Minibinder design against an Omnitrophota acylphosphatase

A tryptophan on the face of a β-sheet was the most distinctive residue of the site, which also held aliphatic, small polar and acidic side chains. The target was an acylphosphatase from an unclassified Candidatus Omnitrophota bacterium. Nothing here was measured; all structures and outcomes were predicted.

Target sequence: MAKKCVQINYFGRVQGVGFRYRTESIAQNYSLKGWVMNLPDGSVEIIAGAEEEKLKMFMLELEAHLQSYIQDKTVLWHNSCPKLKKFHIRY

Starting binder, 92 residues: SRVKRTAYEKLKAAAARNASPEGFMEYYREVKDDPDVDDADVIFLVELKIQSKRSRLRYFGRRLSDPENRRIYEALRADLAQWQAVLREVRQ

Structure prediction before any mutation:
């Protein structure tokens, strides 16, 4: 099955509210590879690799848990998926 | 060989973190001729930086009435231009 890579930026009250820890927990349940990190402007960025269907389910589940914190998002699907490590929080 | 492995891991971490373009290029120049360095992976990491800044510019660019957002926006614009120059160099 072809792996996809998605780059997601979440904006809003997304830092200091357990966003990264929730992301890591859900991502590991879907066996995603990649990372989540806080950016200096207060946003959160996720790089995730898996089959496309898993990535879509991941985003739906994550957003269902965190929707009240999210003001906006961007989603970019990359044409290639390089080697990514086991999903982790990057500081 | 130990130095090369360490430098390549630092390059990948720098691209994924908020390292400066200059810091990234220092690591890149150390490892660019190593056969274990995958040019496509390096290009991908730089493209992640560029797309991250484009996404954040879109968000803050709609919110410029706040002076703090204006400062963030202008810093992102400058940083994007520098990372676009990095991409051009890595592709050569």
């Amino acid at each position: 099955m072809a792996k996809k890579c998605v780059q997601i930026n979440y904006f809003g009250r997304v830092q200091g509210v357990g966003f990264r820890y929730r992301t890591e927990s859900i991502a590991q349940n879907y066996s995603l590879k990649g990372w989540v990190m806080n950016l200096p402007d207060g946003s959160v960025e996720i790089i995730a690799g898996a089959e496309e269907e898993k990535l879509k389910m991941f985003m739906l589940e994550l957003e269902a848990h965190l929707q009240s914190y999210i003001q906006d998002k961007t989603v970019l699907w990359h044409n290639s998926c390089p080697k990514l490590k086991k999903f982790h929080i990057r500081y | 060989s130990r130095v090369k492995r360490t430098a390549y891991e630092k390059l990948k971490a720098a691209a994924a973190r908020n390292a400066s373009p200059e810091g990234f290029m220092e690591y890149y120049r150390e490892v660019k001729d190593d056969p274990d360095v995958d040019d496509a992976d390096v290009i991908f990491l730089v493209e992640l930086k560029i797309q991250s800044k484009r996404s954040r510019l879109r968000y803050f660019g709609r919110r410029l009435s706040d002076p703090e957002n204006r400062r963030i926006y202008e810093a992102l614009r400058a940083d994007l231009a520098q990372w676009q120059a990095v991409l051009r160099e890595v592709r050569q």

The binder laid helix 3 across the sheet, with its L48 against target W35 and I47, its S52 at target E45 and its Y59 on target F11. Each variant was made from, and compared with, the best design so far, called the template.

1. E9Q, L48G, S52P and Y59V made predicted binding far weaker, and no reliable complex emerged. Glycine removed the side chain that had rested on target W35, I47 and H78, while proline removed the hydroxyl bonded to target E45. Both also tend to destabilize helices, although their effects could not be separated from those of the other mutations.

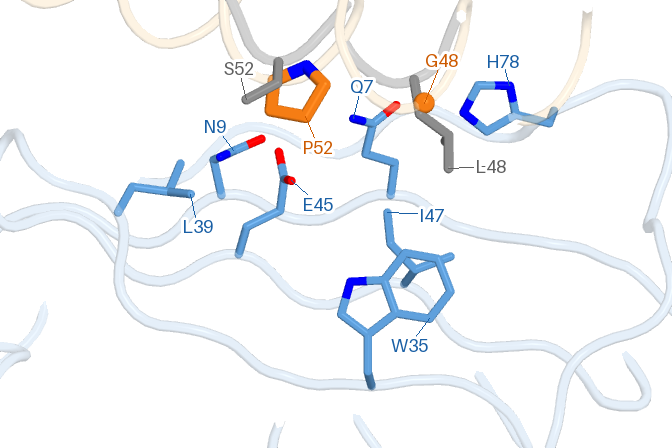
L48G and S52P laid onto the template's pose, with old side chains gray, new ones orange and target residues, including W35, E45 and I47, blue. Dashes in these pictures mark polar contacts in a single prediction; some don't hold up in repeat predictions, and the text doesn't count them.

2. With L48I, Q51M, R56E and Y59F, predicted affinity decreased sharply. Binder R56 had formed a salt bridge with target D41, and binder Y59 a hydrogen bond with target Q71. The variant's placement was uncertain, but a charge reversal beside an aspartate and the loss of the tyrosine hydroxyl were plausible costs.

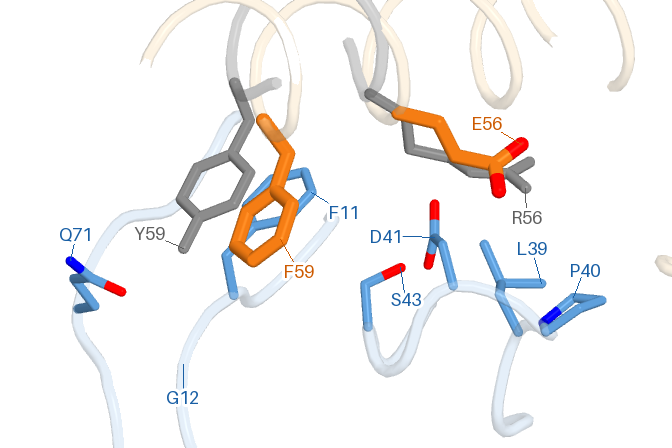
R56E and Y59F laid onto the template's pose near target F11, D41 and Q71.

3. K12R, A16G, L48F and S52Y were computed to be highly unfavorable, with no dependable binding mode. Aromatic rings may have been too large for the spaces that leucine and serine had filled against the sheet. Glycine also lacked the methyl group that had touched target W35 and R90.

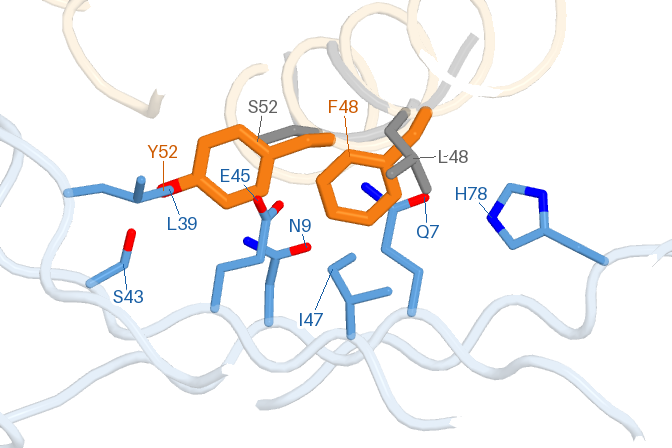
L48F and S52Y laid onto the template's pose near target Q7, E45 and I47.

4. Predicted binding was much weaker after E9V, K12R, F44V and F60P, and the binder could not be placed with confidence. Binder F44 had covered target C5, H78 and P82, and binder E9 had paired with target K85. Valines offered less reach and no charge, and proline may have distorted the end of helix 3.

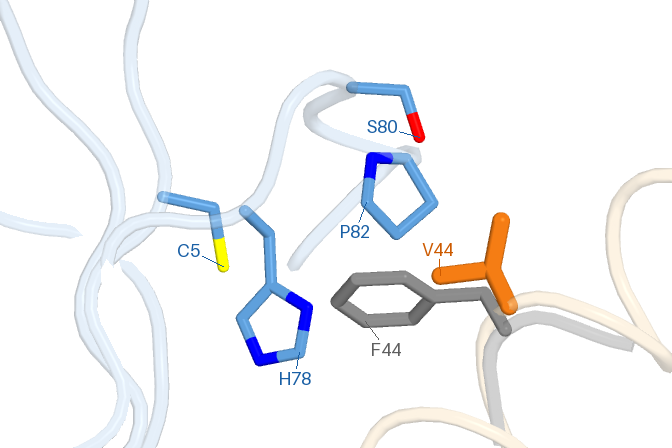
F44V laid onto the template's pose near target C5, H78 and P82.

5. F44N and L48S greatly decreased predicted affinity and left the complex poorly defined. The original side chains, a helical turn apart, had formed a hydrophobic ridge running from target P82 to W35 and I47. Smaller polar residues presumably could not bury that surface.

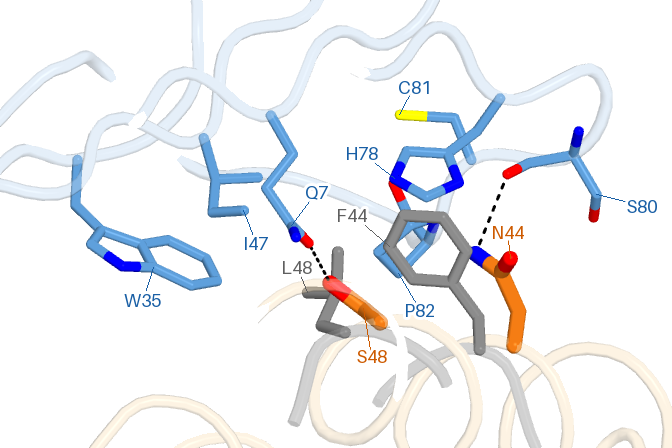
L48S and F44N with target W35, I47, H78 and P82.

6. The combination of D41I, S52R, S55Y and R63H was computed to be very unfavorable. Binder S52 and S55 had hydrogen-bonded to target E45 and T74, respectively. No trustworthy structure showed their replacements, but such bulky side chains may have held the helix off the sheet, even with arginine's charge suiting the glutamate.

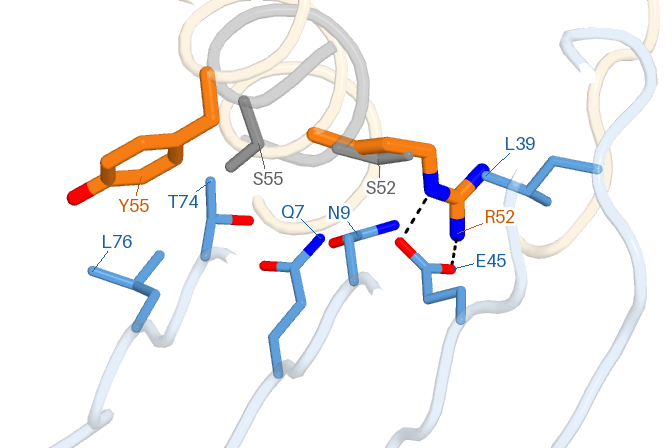
S52R and S55Y with target N9, E45 and T74.

7. S52D with R63Q gave far weaker predicted binding and no settled arrangement of the chains. Aspartate put a negative charge where serine had bonded to target E45, making repulsion a likely cause. Glutamine also gave up the salt bridge from binder R63 to target D72.

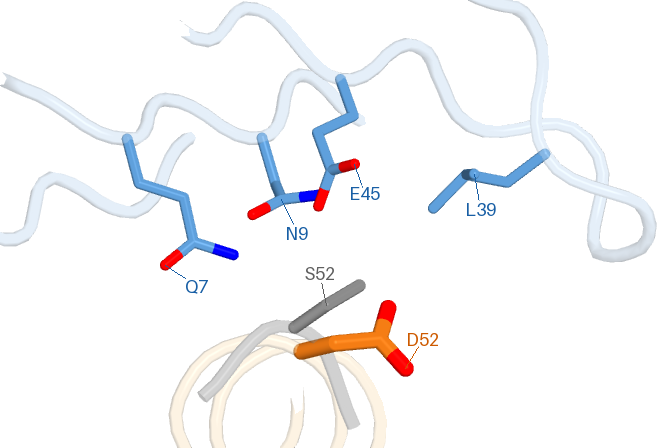
S52D with target Q7, N9, L39 and E45.

8. A16Q and R63Y left predicted affinity about unchanged, and the template was kept. Binder Q16 lay against target W35 and R90 as alanine had, while binder Y63 exchanged the salt bridge to target D72 for a hydrogen bond to target Q71. That bridge thus seemed replaceable, which pointed to S52D as the larger problem in variant 7.

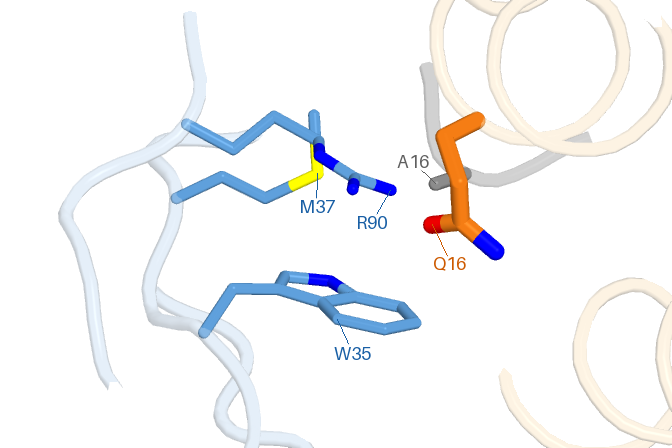
A16Q with target W35, M37 and R90.

9. Predicted affinity decreased steeply with L48D and R58H, and no convincing complex was found. Binder R58 had only grazed target T74, whereas binder L48 had nestled against target W35 and I47. The cost of burying a carboxylate on that hydrophobic patch was the likelier explanation.

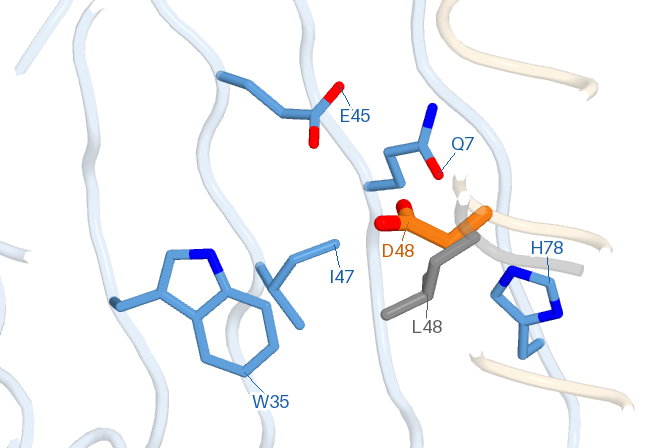
L48D with target W35, E45 and I47.

10. A7L, N18D, D41Y and Q51N made predicted binding stronger, and all four entered the template. Binder N51 kept glutamine's contact with target L76 and added a hydrogen bond to target Q7, suggesting that the shorter amide fitted better. Binder Y41 lay against target P82, which aspartate had hardly reached; aromatic rings often stack well on proline. Binder D18 stayed on target P40, and position 7 remained without a stable contact. No single mutation could be credited.

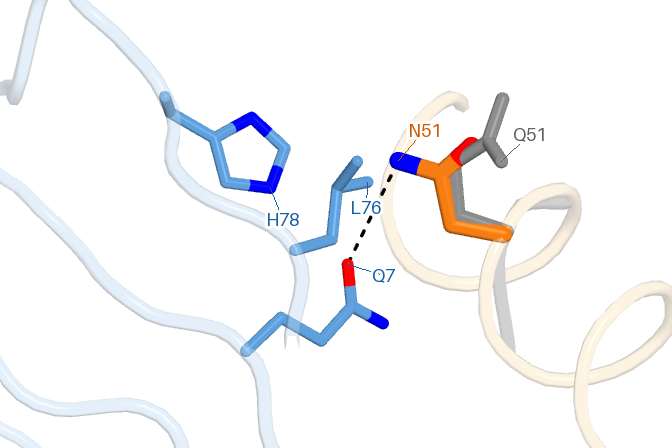
Q51N with target Q7, L76 and H78.

11. A16E and R56K were computed to be unfavorable. Binder E16 gained a salt bridge to target R90. Binder K56 kept the bridge to target D41 and the contact with target F11, but lay against that aspartate instead of target L39. Arginine's broad, flat tip may have mattered beyond its charge, or the new glutamate may have cost more to desolvate than it returned.

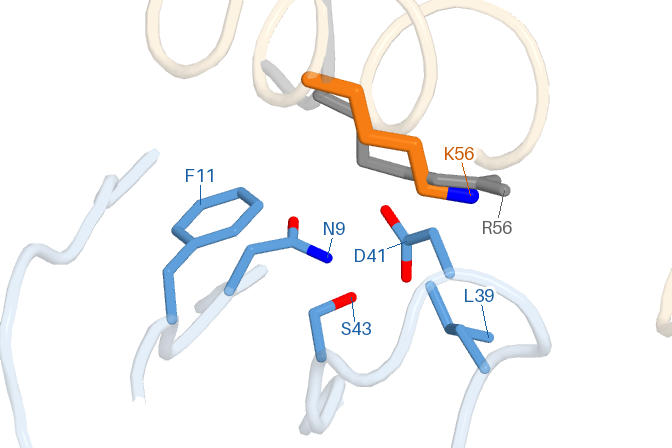
R56K with target F11, L39 and D41.

12. F44V, S55A, R58G and Y59W led to weaker predicted binding. Binder A55 and W59 preserved the packing at their positions but lost the hydrogen bonds to target T74 and Q71, and G58 lost the bond to the backbone of target K73. Binder V44 touched target C81 instead of H78, while binder L48 and N51 lost contacts with target Q7. Packing apparently did not make up for the missing polar bonds.

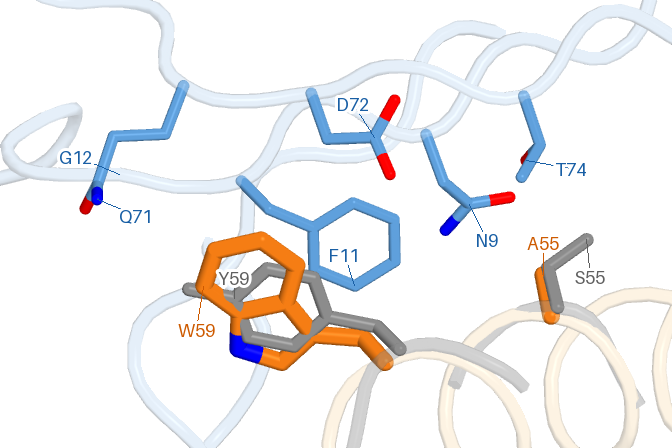
Y59W and S55A with target F11, Q71 and T74.

13. With R17Y, N51T, Y59S and F60H, predicted affinity decreased greatly. Binder Y17, T51 and H60 kept or added to the earlier contacts. Binder S59 still touched target F11 and hydrogen-bonded to target D72, but no longer reached target Q71. Loss of the tyrosine's broad surface probably contributed, though the contacts did not fully explain so large a drop.

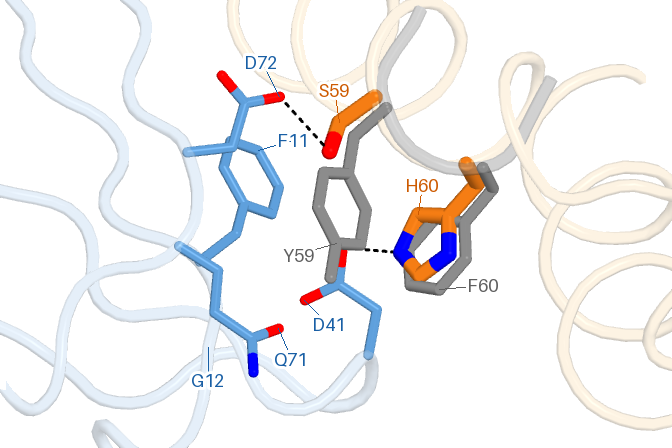
Y59S and F60H with target F11, D41, Q71 and D72.

14. S52H and F60R were computed to be strongly unfavorable. Binder H52 abandoned target E45, instead touching target L39 and hydrogen-bonding to target D41 and S43. Binder R60 lost phenylalanine's contact with target D41. Packing shifted elsewhere too: binder F44 and S55 gained contacts, while A16, R56 and Y59 lost some. The larger histidine may have pushed the helix into a poorer fit.

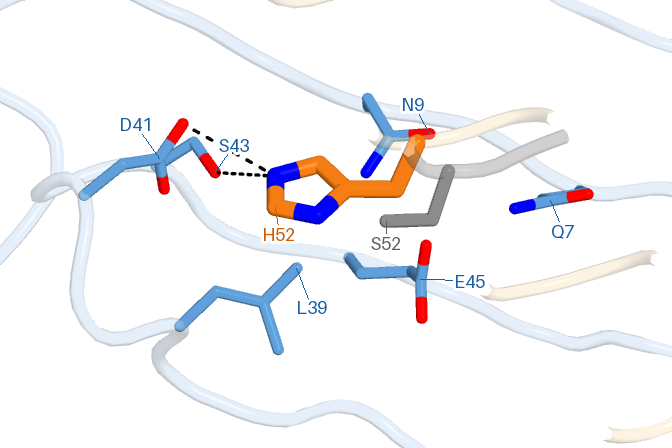
S52H with target L39, D41, S43 and E45.

15. G23E and K49R increased predicted affinity, and both were carried forward. Binder R49 formed a salt bridge with target E45, where lysine had made no lasting contact. Binder D18 moved from target P40 to L39, and binder R17 lost its bond to the backbone of target Y91. Binder E23 had no steady partner on the target, but replacing glycine may have stabilized helix 2, so the gain could not be assigned to the bridge alone.

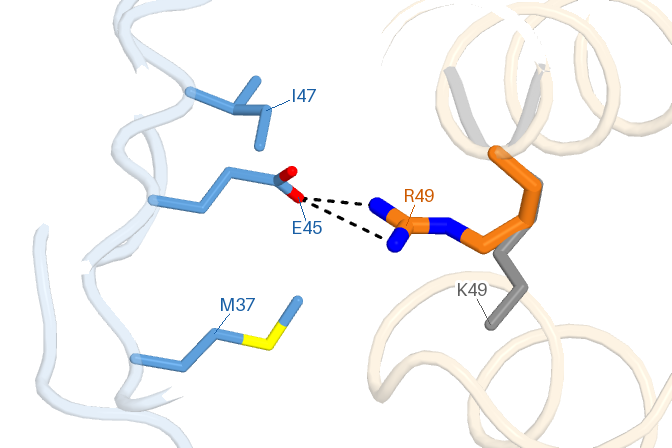
K49R with target M37, E45 and I47.

16. Predicted binding was weaker with R17N and F44L. Binder N17 gained a hydrogen bond to target R90, and binder L44 touched target S80 and C81 as well as P82. However, binder L48 lost its packing against target Q7, and binder R58 its salt bridge to target D72. The local gains may have come at the expense of the fit farther along helix 3.

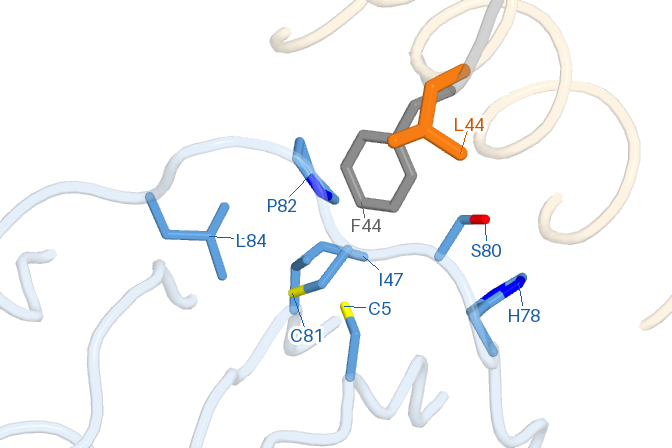
F44L with target S80, C81 and P82.

The best design was variant 15, which carried A7L, N18D, G23E, D41Y, K49R and Q51N. Its predicted binding was far stronger than that of the starting binder, and its interface was modelled with confidence.

Final sequence: SRVKRTLYEKLKAAAARDASPEEFMEYYREVKDDPDVDDAYVIFLVELRINSKRSRLRYFGRRLSDPENRRIYEALRADLAQWQAVLREVRQ

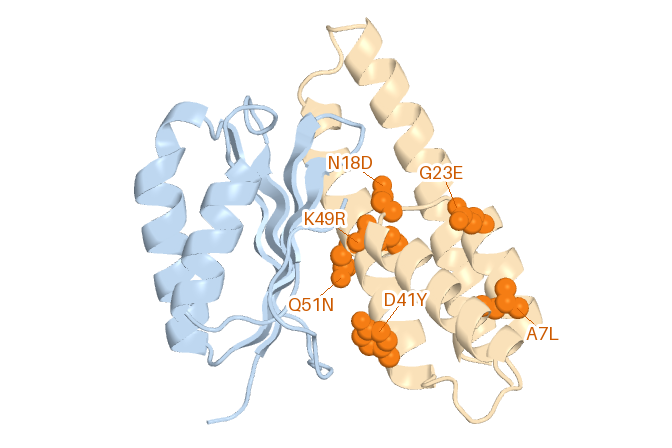
The final complex, with the target pale blue, the binder pale orange and side chains that differ from the start as orange spheres.

The predictions favored an interface carried by binder helix 3, although mutations always came in groups, so preferences at single positions remained inferences. One end called for hydrophobic and aromatic side chains: L48 on target W35 and I47, and F44 and Y41 on target P82. The middle suited short hydrogen-bonding residues, with N51, S52 and S55 meeting target Q7, E45 and T74, respectively. Binder arginines at 49, 56 and 58 matched target E45, D41 and D72. At the far end, binder Y59 supplied both a ring for target F11 and a hydrogen bond for target Q71, while binder F60 rested on target D41.

The predictions disfavored variants with small or polar residues at binder positions 44, 48 or 59, bulk at 52 or 55, acidic residues at 52 or 56, or glycine or proline in helix 3.